The target was the biliverdin-producing heme oxygenase of Paracoccus.

Target sequence: MTQITPLAPPQAALDRSAMLRQETRTAHKGVDDAIMESGALDSPQNYMCFVRFQHQLMLDLEPLYRRADLQQIIPDLPQRSRLAAVESDAAYLEIDLPESYANSLDLSGISIPEALGWLYVSEGSNLGAAFLAKAVLAHEMTGDAGAAHLAAPPVGRAAHWRGFTTALNAVKQSTDEERSTIDGARNAFAHVRVLIGTHLPG

Starting minibinder sequence: MTISEALMAEIGESLMARGVYNPELDPAENARRLNAYQAEAERTGDDELWAHVRFLKRELGIPSDDDDSGSLLF

Predicted structure:
């Protein structure tokens, strides 16, 4: 009979990034399953669909990367945008990209707490890009050849992510603002599911 | 075999050959070792090792101190 569980570190200070992970686990798994079931990695043609999906997502997110108030929170935010990289990938693959999409979202005016939730999802996808980059090598896609938007940042993916989460976790927020951040991340995953349905095979 | 299954096998075999992962060890010991190698890869800037260990941990169901996405693909 041991009821002594080692005292966990004071988890009352769950970092915001850890709380967001906990509160979005199911939505996140749903996105991963949908991408895998789509066959996006199975052929170069399917990968082109994936590039269209990523382009719309990055285009919808770009106003957040351009906002001066968010840049005060995350100083390197403009450099974190992958829109130019995915446009370069589309050009390499000879994909016609529209200037806008019929089901685009206007995120430019959302609150800072909600925007942090959207950015959590966007920045977190850089971690999955390591797997995707390895997978698309089978189709001879590389950082110079169709997969620049999946390439590791110069400092490495881990340091890049920790720079983001350090800034994210440093923001002081009320309880209502934390709820808005959770809602933002959930809304972001829901939008990703819409874009998967719009662009990916199947 | 799917592409995901083939890639998983290749990553797993590469990490076994490097001595990073040993399926003969009990799961808690493998989790401890993989966590340690991920932290070392982060410290040294070894992005490939970091990514491959993170990938294997996800496939094995091993939580990570810094794995906030739990994501394989997104």
């Amino acid at each position: 009979m041991t009821q002594i569980t080692p005292l966990a570190p004071p988890q009352a200070a769950l970092d915001r990034s850890a709380m967001l992970r906990q509160e979005t686990r199911t939505a996140h798994k749903g996105v991963d399953d949908a991408i895998m079931e789509s066959g996006a990695l199975d052929s170069p043609q399917n990968y082109m669909c994936f590039v269209r999906f990523q382009h719309q997502l990055m285009l919808d997110l770009e106003p957040l990367y351009r906002r001066a108030d968010l840049q005060q929170i995350i100083p390197d935010l403009p450099q974190r945008s992958r829109l130019a990289a995915v446009e370069s990938d589309a050009a390499y693959l000879e994909i016609d990209l529209p200037e806008s999409y019929a089901n685009s979202l206007d995120l430019s005016g959302i609150s800072i707490p909600e925007a942090l939730g959207w950015l959590y999802v966007s920045e977190g996808s850089n971690l999955g890009a390591a797997f995707l980059a390895k997978a698309v090598l089978a189709h001879e896609m590389t950082g110079d050849a169709g997969a620049a938007h999946l390439a590791a940042p110069p400092v490495g993916r881990a340091a890049h992510w920790r720079g983001f989460t350090t800034a994210l976790n440093a923001v002081k927020q009320s309880t209502d603002e934390e709820r808005s951040t959770i809602d933002g991340a959930r809304n972001a995953f829901a939008h990703v599911r819409v874009l998967i349905g719009t662009h990916l095979p199947g | 075999m799917t592409i995901s299954e083939a890639l998983m096998a290749e990553i797993g075999e590469s990490l076994m050959a490097r001595g990073v992962y040993n399926p003969e060890l009990d799961p808690a010991e493998n989790a401890r070792r993989l966590n340690a190698y991920q932290a070392e890869a982060e410290r040294t800037g070894d992005d490939e090792l970091w990514a491959h260990v993170r990938f294997l941990k996800r496939e094995l169901g091993i939580p990570s101190d810094d794995d906030d996405s739990g994501s394989l693909l997104f």

All structures and outcomes were computed rather than measured, each effect being judged by comparing predicted interfaces.

## Mutant 1: E42R, A51G, R54N

In the starting binder, E42 of helix 2 formed a salt bridge with target R162 and lay against A158. In helix 3, A51 grazed target A130, and R54 rested on target L127. One would expect this mutant to bind far more weakly than the start, which remained the running best. No reliable complex emerged. Arginine facing target R162 may have been repelled, although the charge reversal was not tested alone.

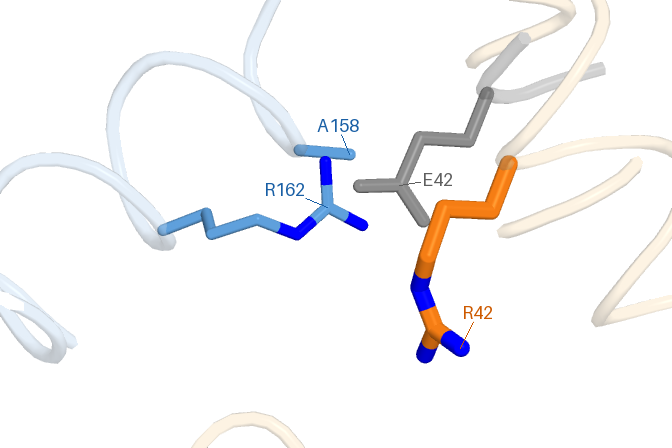
E42R beside target A158 and R162, with the old side chain gray, the new one orange and target residues blue. Each close-up shows one of several predicted models, with close polar atoms joined by dashes; the description keeps to bonds found in a majority of the models.

## Mutant 2: R54H, D66G, L72V

Binder R54 touched target L127. In the binder's C-terminal tail, D66 brushed target W161, while L72 met target F131 and hydrogen-bonded through its backbone to target D32. Following these substitutions, predicted binding was about unchanged, and they were not kept. Neither H54 nor G66 held a steady contact. V72 settled against target H28, S125 and F189, and binder S71 lost hold of H28, so new contacts may have offset the losses.

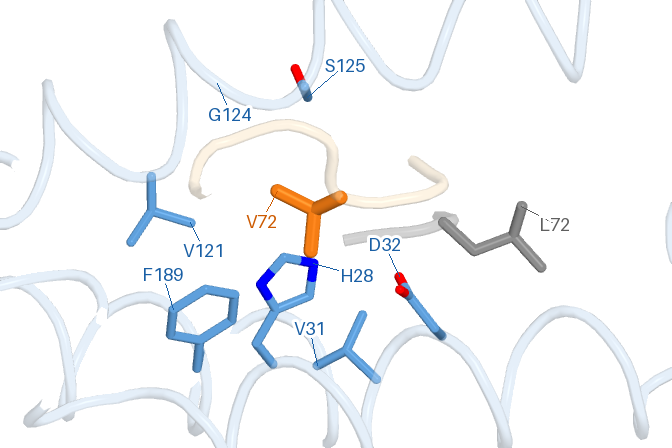
L72V among target H28, D32, S125 and F189, with the old binder laid onto the new pose.

## Mutant 3: I11V, G70D

I11, in binder helix 1, had no lasting contact, and tail residue G70 only skimmed target R21 and H28. By the model's reckoning, the mutant was a stronger binder, and it became the running best. D70 lay against both residues and formed salt bridges with target R21 and R25. V11 reached target F131, and binder S71 traded target H28 for hydrogen bonds to the backbone of G124 and G128. Placing a carboxylate beside the arginines plausibly helped, though V11 may share the credit.

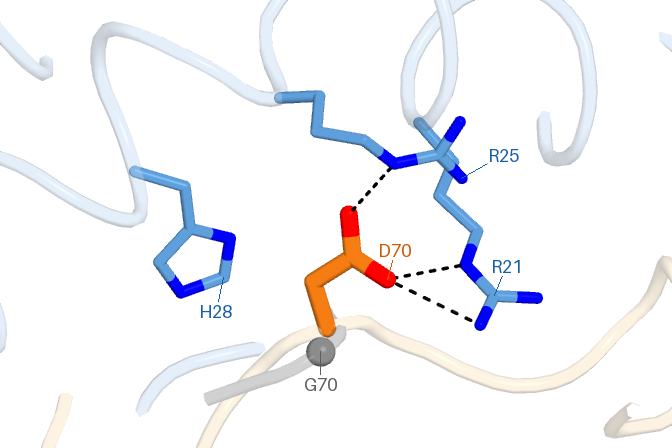
G70D beside target R21, R25 and H28.

## Mutant 4: L7K, D65E

L7 of helix 1 lightly touched target M36, F131 and A135, and the backbone of tail residue D65 hydrogen-bonded to target R21. Introduced into the running best, the pair produced a predicted loss in binding and was dropped. K7 only grazed target M36 and F131, E65 had no steady partner, and the salt bridge from binder E10 to target K134 disappeared. Lysine probably suited this nonpolar patch poorly, but the lost tail bond could also have mattered.

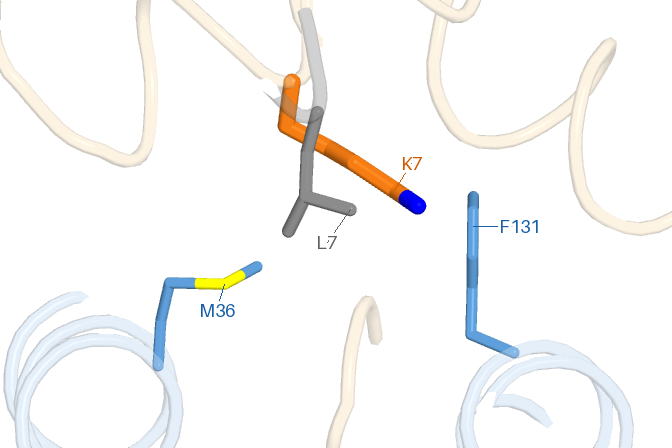
L7K near target M36 and F131, with the old binder laid onto the new pose.

## Mutant 5: I3V, L73E

I3 of helix 1 touched target M36. Tail residue L73 nestled among target I35, M36 and L132, its backbone bonded to D32. One would expect this mutant to bind much more weakly than the running best, which stood. The binder could not be placed with confidence. The likelier cause was L73E, which would put a charge among hydrophobic side chains and near the target's acidic D32.

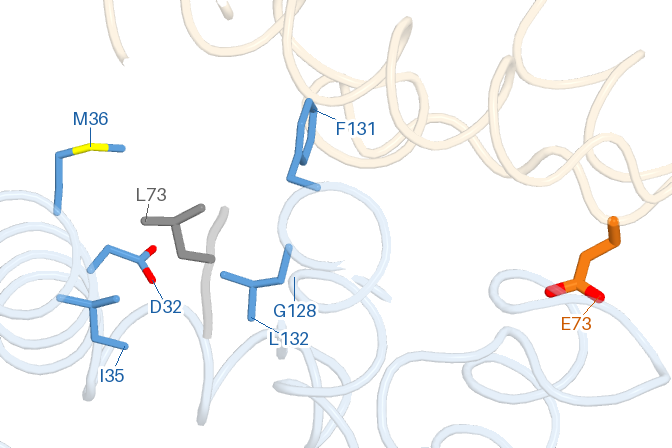
L73E among target D32, I35, M36 and L132, with the mutant laid onto the earlier pose.

## Mutant 6: R54L, S71N

Binder R54 leaned on target L127, and tail residue S71 hydrogen-bonded to the target backbone at G124 and G128. Following the substitutions, the modelled complex showed impaired binding, and neither was retained. L54 scarcely reached target F131, while N71 lay against it and gave up the serine's bonds. Neighboring tail contacts also rearranged. A small hydroxyl may fit against the target backbone better than a longer amide.

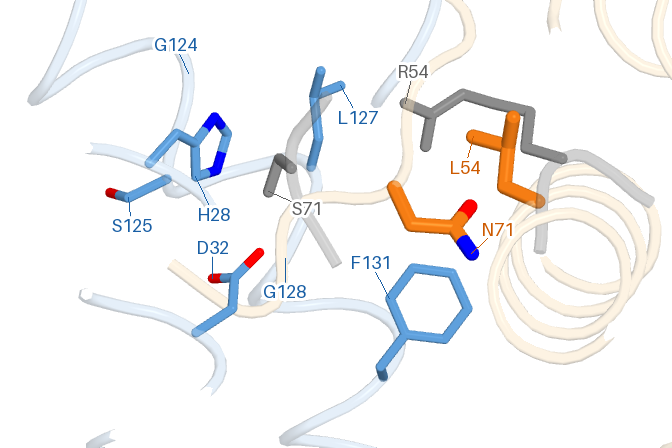
S71N and R54L with target G124, L127, G128 and F131.

## Mutant 7: L72A, L73P

Both tail leucines made backbone hydrogen bonds to target D32. L72 also touched target F131, and L73 touched target I35, M36 and L132. By the model's reckoning, the mutant was a far weaker binder than the running best, and it was discarded. It yielded no dependable pose. Proline lacks an amide hydrogen and restricts the backbone, so it may have disrupted bonding to D32 while both substitutions removed nonpolar surface.

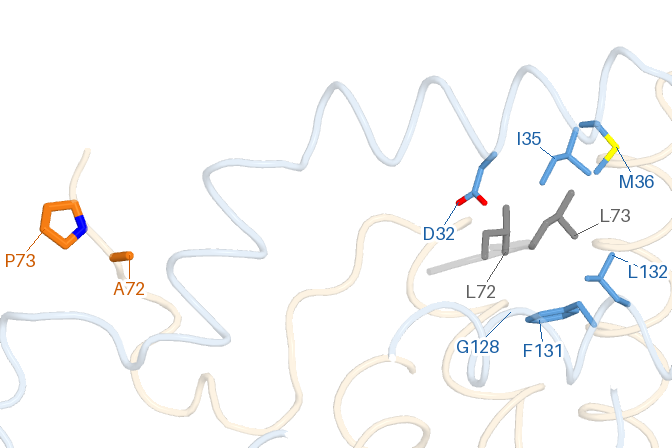
L73P and L72A near target D32, I35, M36 and F131, with the mutant laid onto the earlier pose.

## Mutant 8: S4L, A51N

S4 of helix 1 touched target M36, and A51 of helix 3 sat at the edge of target A130 and F131. Introduced into the running best, the pair produced a computed gain in binding and was carried forward. L4 spread across target M36, L41 and A135, whereas N51 made only glancing contacts with target L127, A130, F131 and R157. Fuller coverage of a hydrophobic patch seemed the simplest explanation, although the substitutions were not separated.

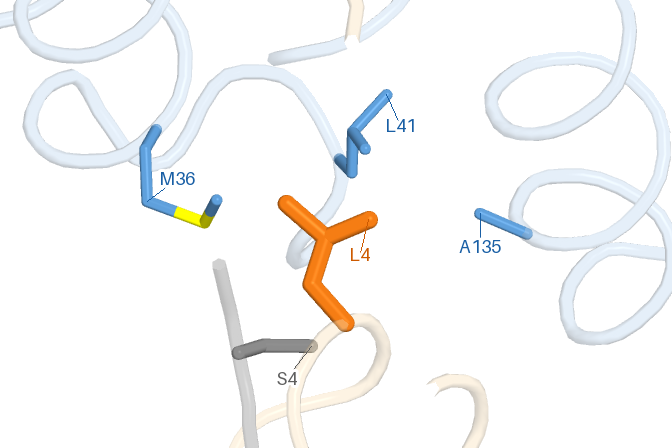
S4L with target M36, L41 and A135.

## Mutant 9: M8F, A9K, L72K

M8 and A9 of helix 1 had no stable contacts, while tail residue L72 lay against target D32 and bonded to it through the backbone. Following the substitutions, the complex showed improved predicted binding, making this the running best. F8 and K9 found no steady partners. K72 kept the backbone bond and added target M36, and binder D68 gained a hydrogen bond to target S17. A positive charge near target D32 may have helped, though no salt bridge appeared.

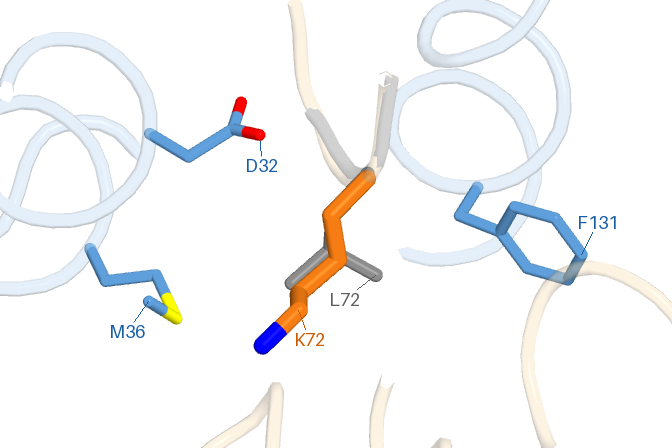
L72K beside target D32, M36 and F131.

## Mutant 10: D47S, H52L

In binder helix 3, D47 lay against target G156 and R157 and hydrogen-bonded to the backbone of R157 and A158. Binder H52 touched target F131. The model rated this mutant a much weaker binder than the running best, and it was set aside. Its placement on the target was uncertain. Aspartate is well suited to capping the exposed amides at the start of a helix, and serine may have failed to do this for the target. A cost from H52L could not be excluded.

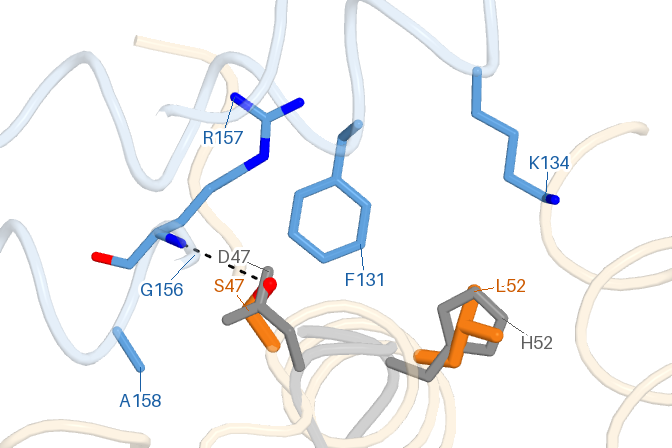
D47S and H52L with target F131, G156, R157 and A158.

## Mutant 11: E42M, F74Q

Binder E42 paired with target R162. The terminal F74 filled a pocket of target V31, I35, F53, L57, S125, F189 and V192, its backbone bonded to D32 and S125. Introduced into the running best, the substitutions produced a large predicted loss in binding and were rejected. No convincing pose was found. Both a polar amide in this oily pocket and the removal of a salt bridge were plausible causes.

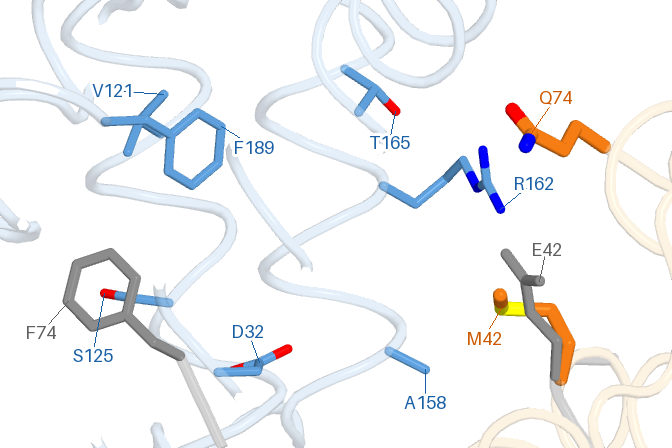
F74Q and E42M with target D32, S125, R162 and F189, the mutant laid onto the earlier pose.

## Mutant 12: E10Y, D70T

E10 of helix 1 formed a salt bridge with target K134, and tail residue D70 paired with target R21 and R25 while touching H28. One would expect far weaker binding from this mutant, so the running best was unchanged. The complex could not be modelled reliably. Losing the charge at position 70 was probably the greater cost, since mutant 8 had advanced despite losing the E10 bridge.

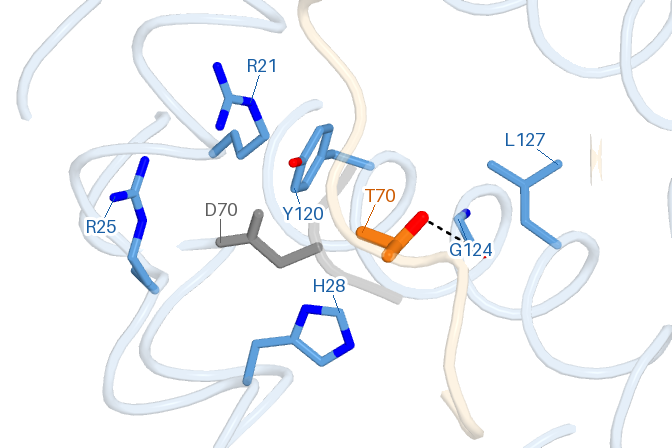
D70T near target R21, R25 and H28.

## Mutant 13: L7F, E42F, S69K

Binder L7 touched target F131 and K134, E42 paired with target R162, and tail residue S69 rested on target W161. Following the substitutions, modelled binding was severely impaired, and none was kept. F7 retained the leucine's partners, and F42 lay on target A158 and R162 without a salt bridge. K69 left W161 and brushed target R21, while binder S64 and D68 lost their bonds to target R21 and S17, respectively. Removing an acid and adding a base probably suited this arginine-rich surface badly.

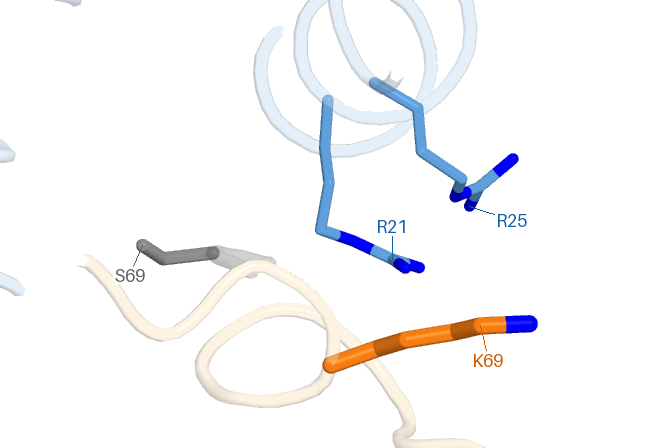
S69K near target R21 and R25, with the old binder laid onto the new pose.

## Mutant 14: G12T, F55Y

G12 of helix 1 had no regular contact, and F55 of helix 3 lay against target F131. By the model's reckoning, the mutant bound more strongly than the running best, and replaced it. T12 made no steady contact either, and Y55 stayed on F131, but binder T2 and I3 now engaged target D42. The local contacts did not explain the gain. Replacing a flexible glycine might have steadied helix 1.

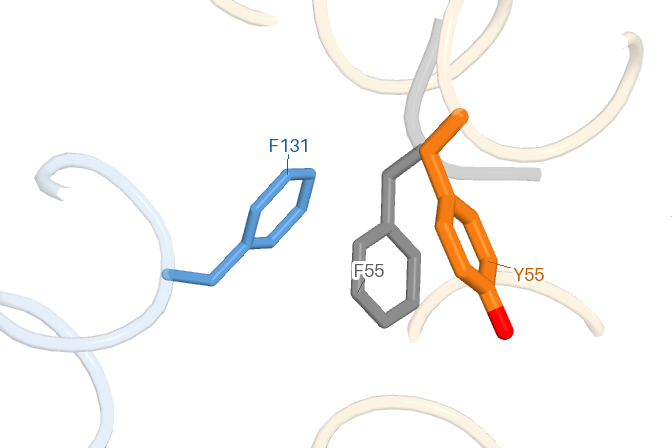
F55Y beside target F131.

## Mutant 15: F8M, D67E, F74L

Binder F8 by now touched target M36 and F131. Tail residue D67 paired with target R162 and hydrogen-bonded to S17, N169 and W161, close to the like charge of D15. Binder F74 occupied its hydrophobic pocket. Introduced into the running best, the substitutions lowered predicted binding and were not adopted. M8 kept the same partners, and E67 exchanged target S17 and N169 for T165. L74 preserved the backbone bonds but no longer reached target L57 or V121, suggesting an underfilled pocket as one cause.

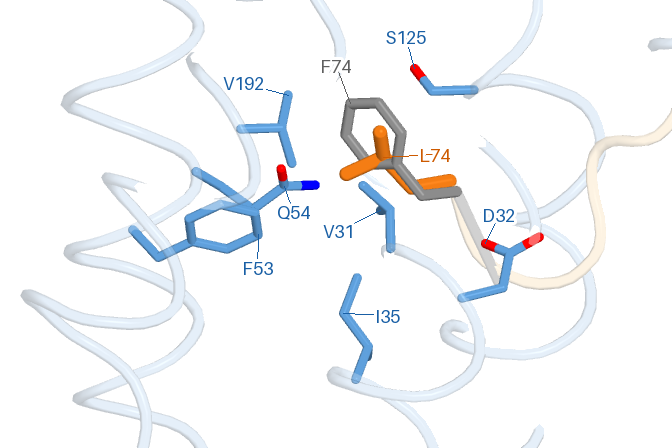
F74L among target V31, I35, F53, S125 and V192.

## Mutant 16: L4I, E48A

Binder L4 lay on target M36 and L41, and E48 of helix 3 formed a salt bridge with target K134. One would expect this mutant to bind more weakly than the running best, which was retained. I4 touched the same residues, whereas A48 lost contact. The missing charge pair was the more evident explanation, though a beta-branched isoleucine may also have suited the helix less well.

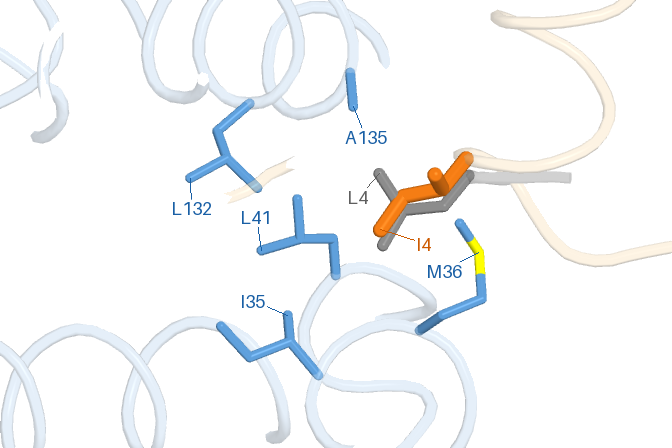
L4I near target M36, L41 and A135.

## Mutant 17: W50A, N51A

In binder helix 3, W50 covered target L127 and A158, while N51 hydrogen-bonded to the backbone of target L127 and touched F131. Following both truncations, the complex showed greatly impaired binding in the prediction, and the mutant was dropped. No trustworthy pose remained. Earlier designs had docked with alanine at position 51, which pointed to the loss of the broad tryptophan ring as the likelier cause.

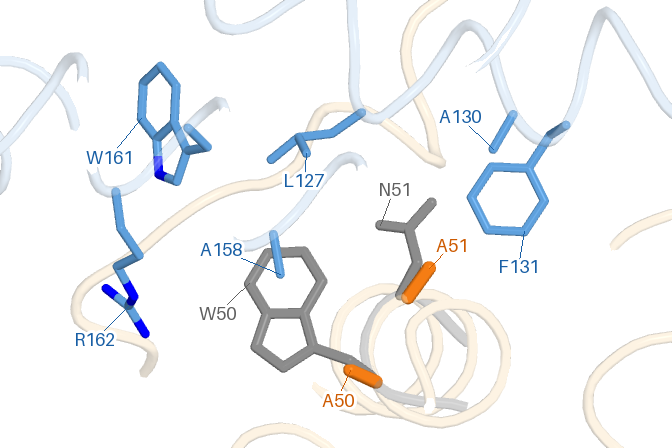
W50A and N51A with target L127, F131 and A158, the mutant laid onto the earlier pose.

## Mutant 18: L7W, F74A

Binder L7 touched target F131 and K134, and F74 reached into the pocket containing target F53, L57 and V121. By the model's reckoning, this was a far weaker binder than the running best, and it was not kept. W7 held the same partners, but A74 had no lasting contact, the pose shifted, and binder T2 and I3 released target D42. Emptying the pocket probably removed an anchor, and the bulk of W7 may have added to the displacement.

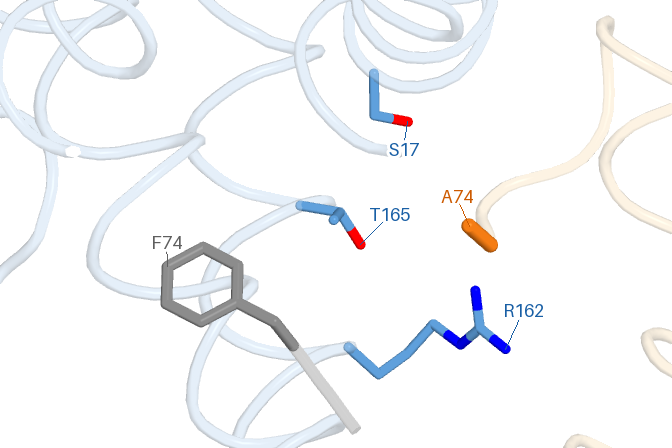
F74A with target S17, R162 and T165, the old binder laid onto the new pose.

## The resulting design

The best design was mutant 14, which carried S4L, M8F, A9K, I11V, G12T, A51N, F55Y, G70D and L72K. Its interface was modelled with confidence, and it was predicted to bind far better than the start.

Final sequence: MTILEALFKEVTESLMARGVYNPELDPAENARRLNAYQAEAERTGDDELWNHVRYLKRELGIPSDDDDSDSKLF

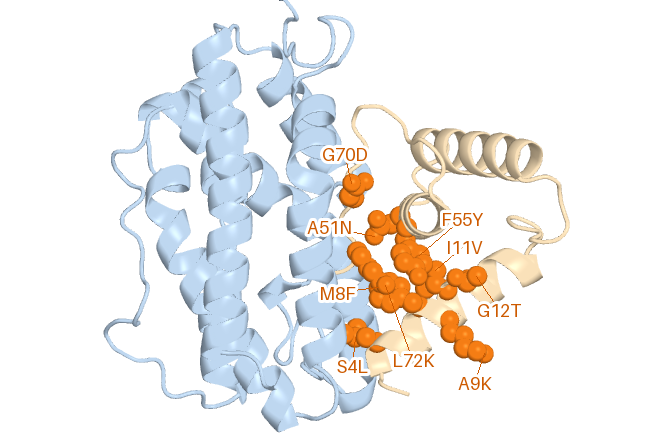
The whole final complex, with the target pale blue, the binder pale orange and side chains that differ from the start as orange spheres.

Because substitutions always came in groups, the preferences of single positions remained inferences. In the binder's tail, the predictions favored phenylalanine at 74 to fill the hydrophobic pocket, leucine at 73, and a backbone able to bond to target D32. They also favored a small hydrogen-bonding residue at 71 and aspartates at 67 and 70, facing target R162 and the R21–R25 pair. Position 72 was more tolerant, accepting valine or lysine.

Along the binder's helices, the predictions favored nonpolar side chains at 3, 4, 7, 8 and 11 over the target surface around M36, L41 and F131, with aromatic rings at 50 and 55. Acids were preferred at 42, 47 and 48, meeting target R162, the R157–A158 backbone and K134, respectively. The changes to avoid were charged or polar groups at the hydrophobic anchors, smaller side chains at 50 or 74, proline at 73, and the removal or reversal of negative charge opposite the target's arginines.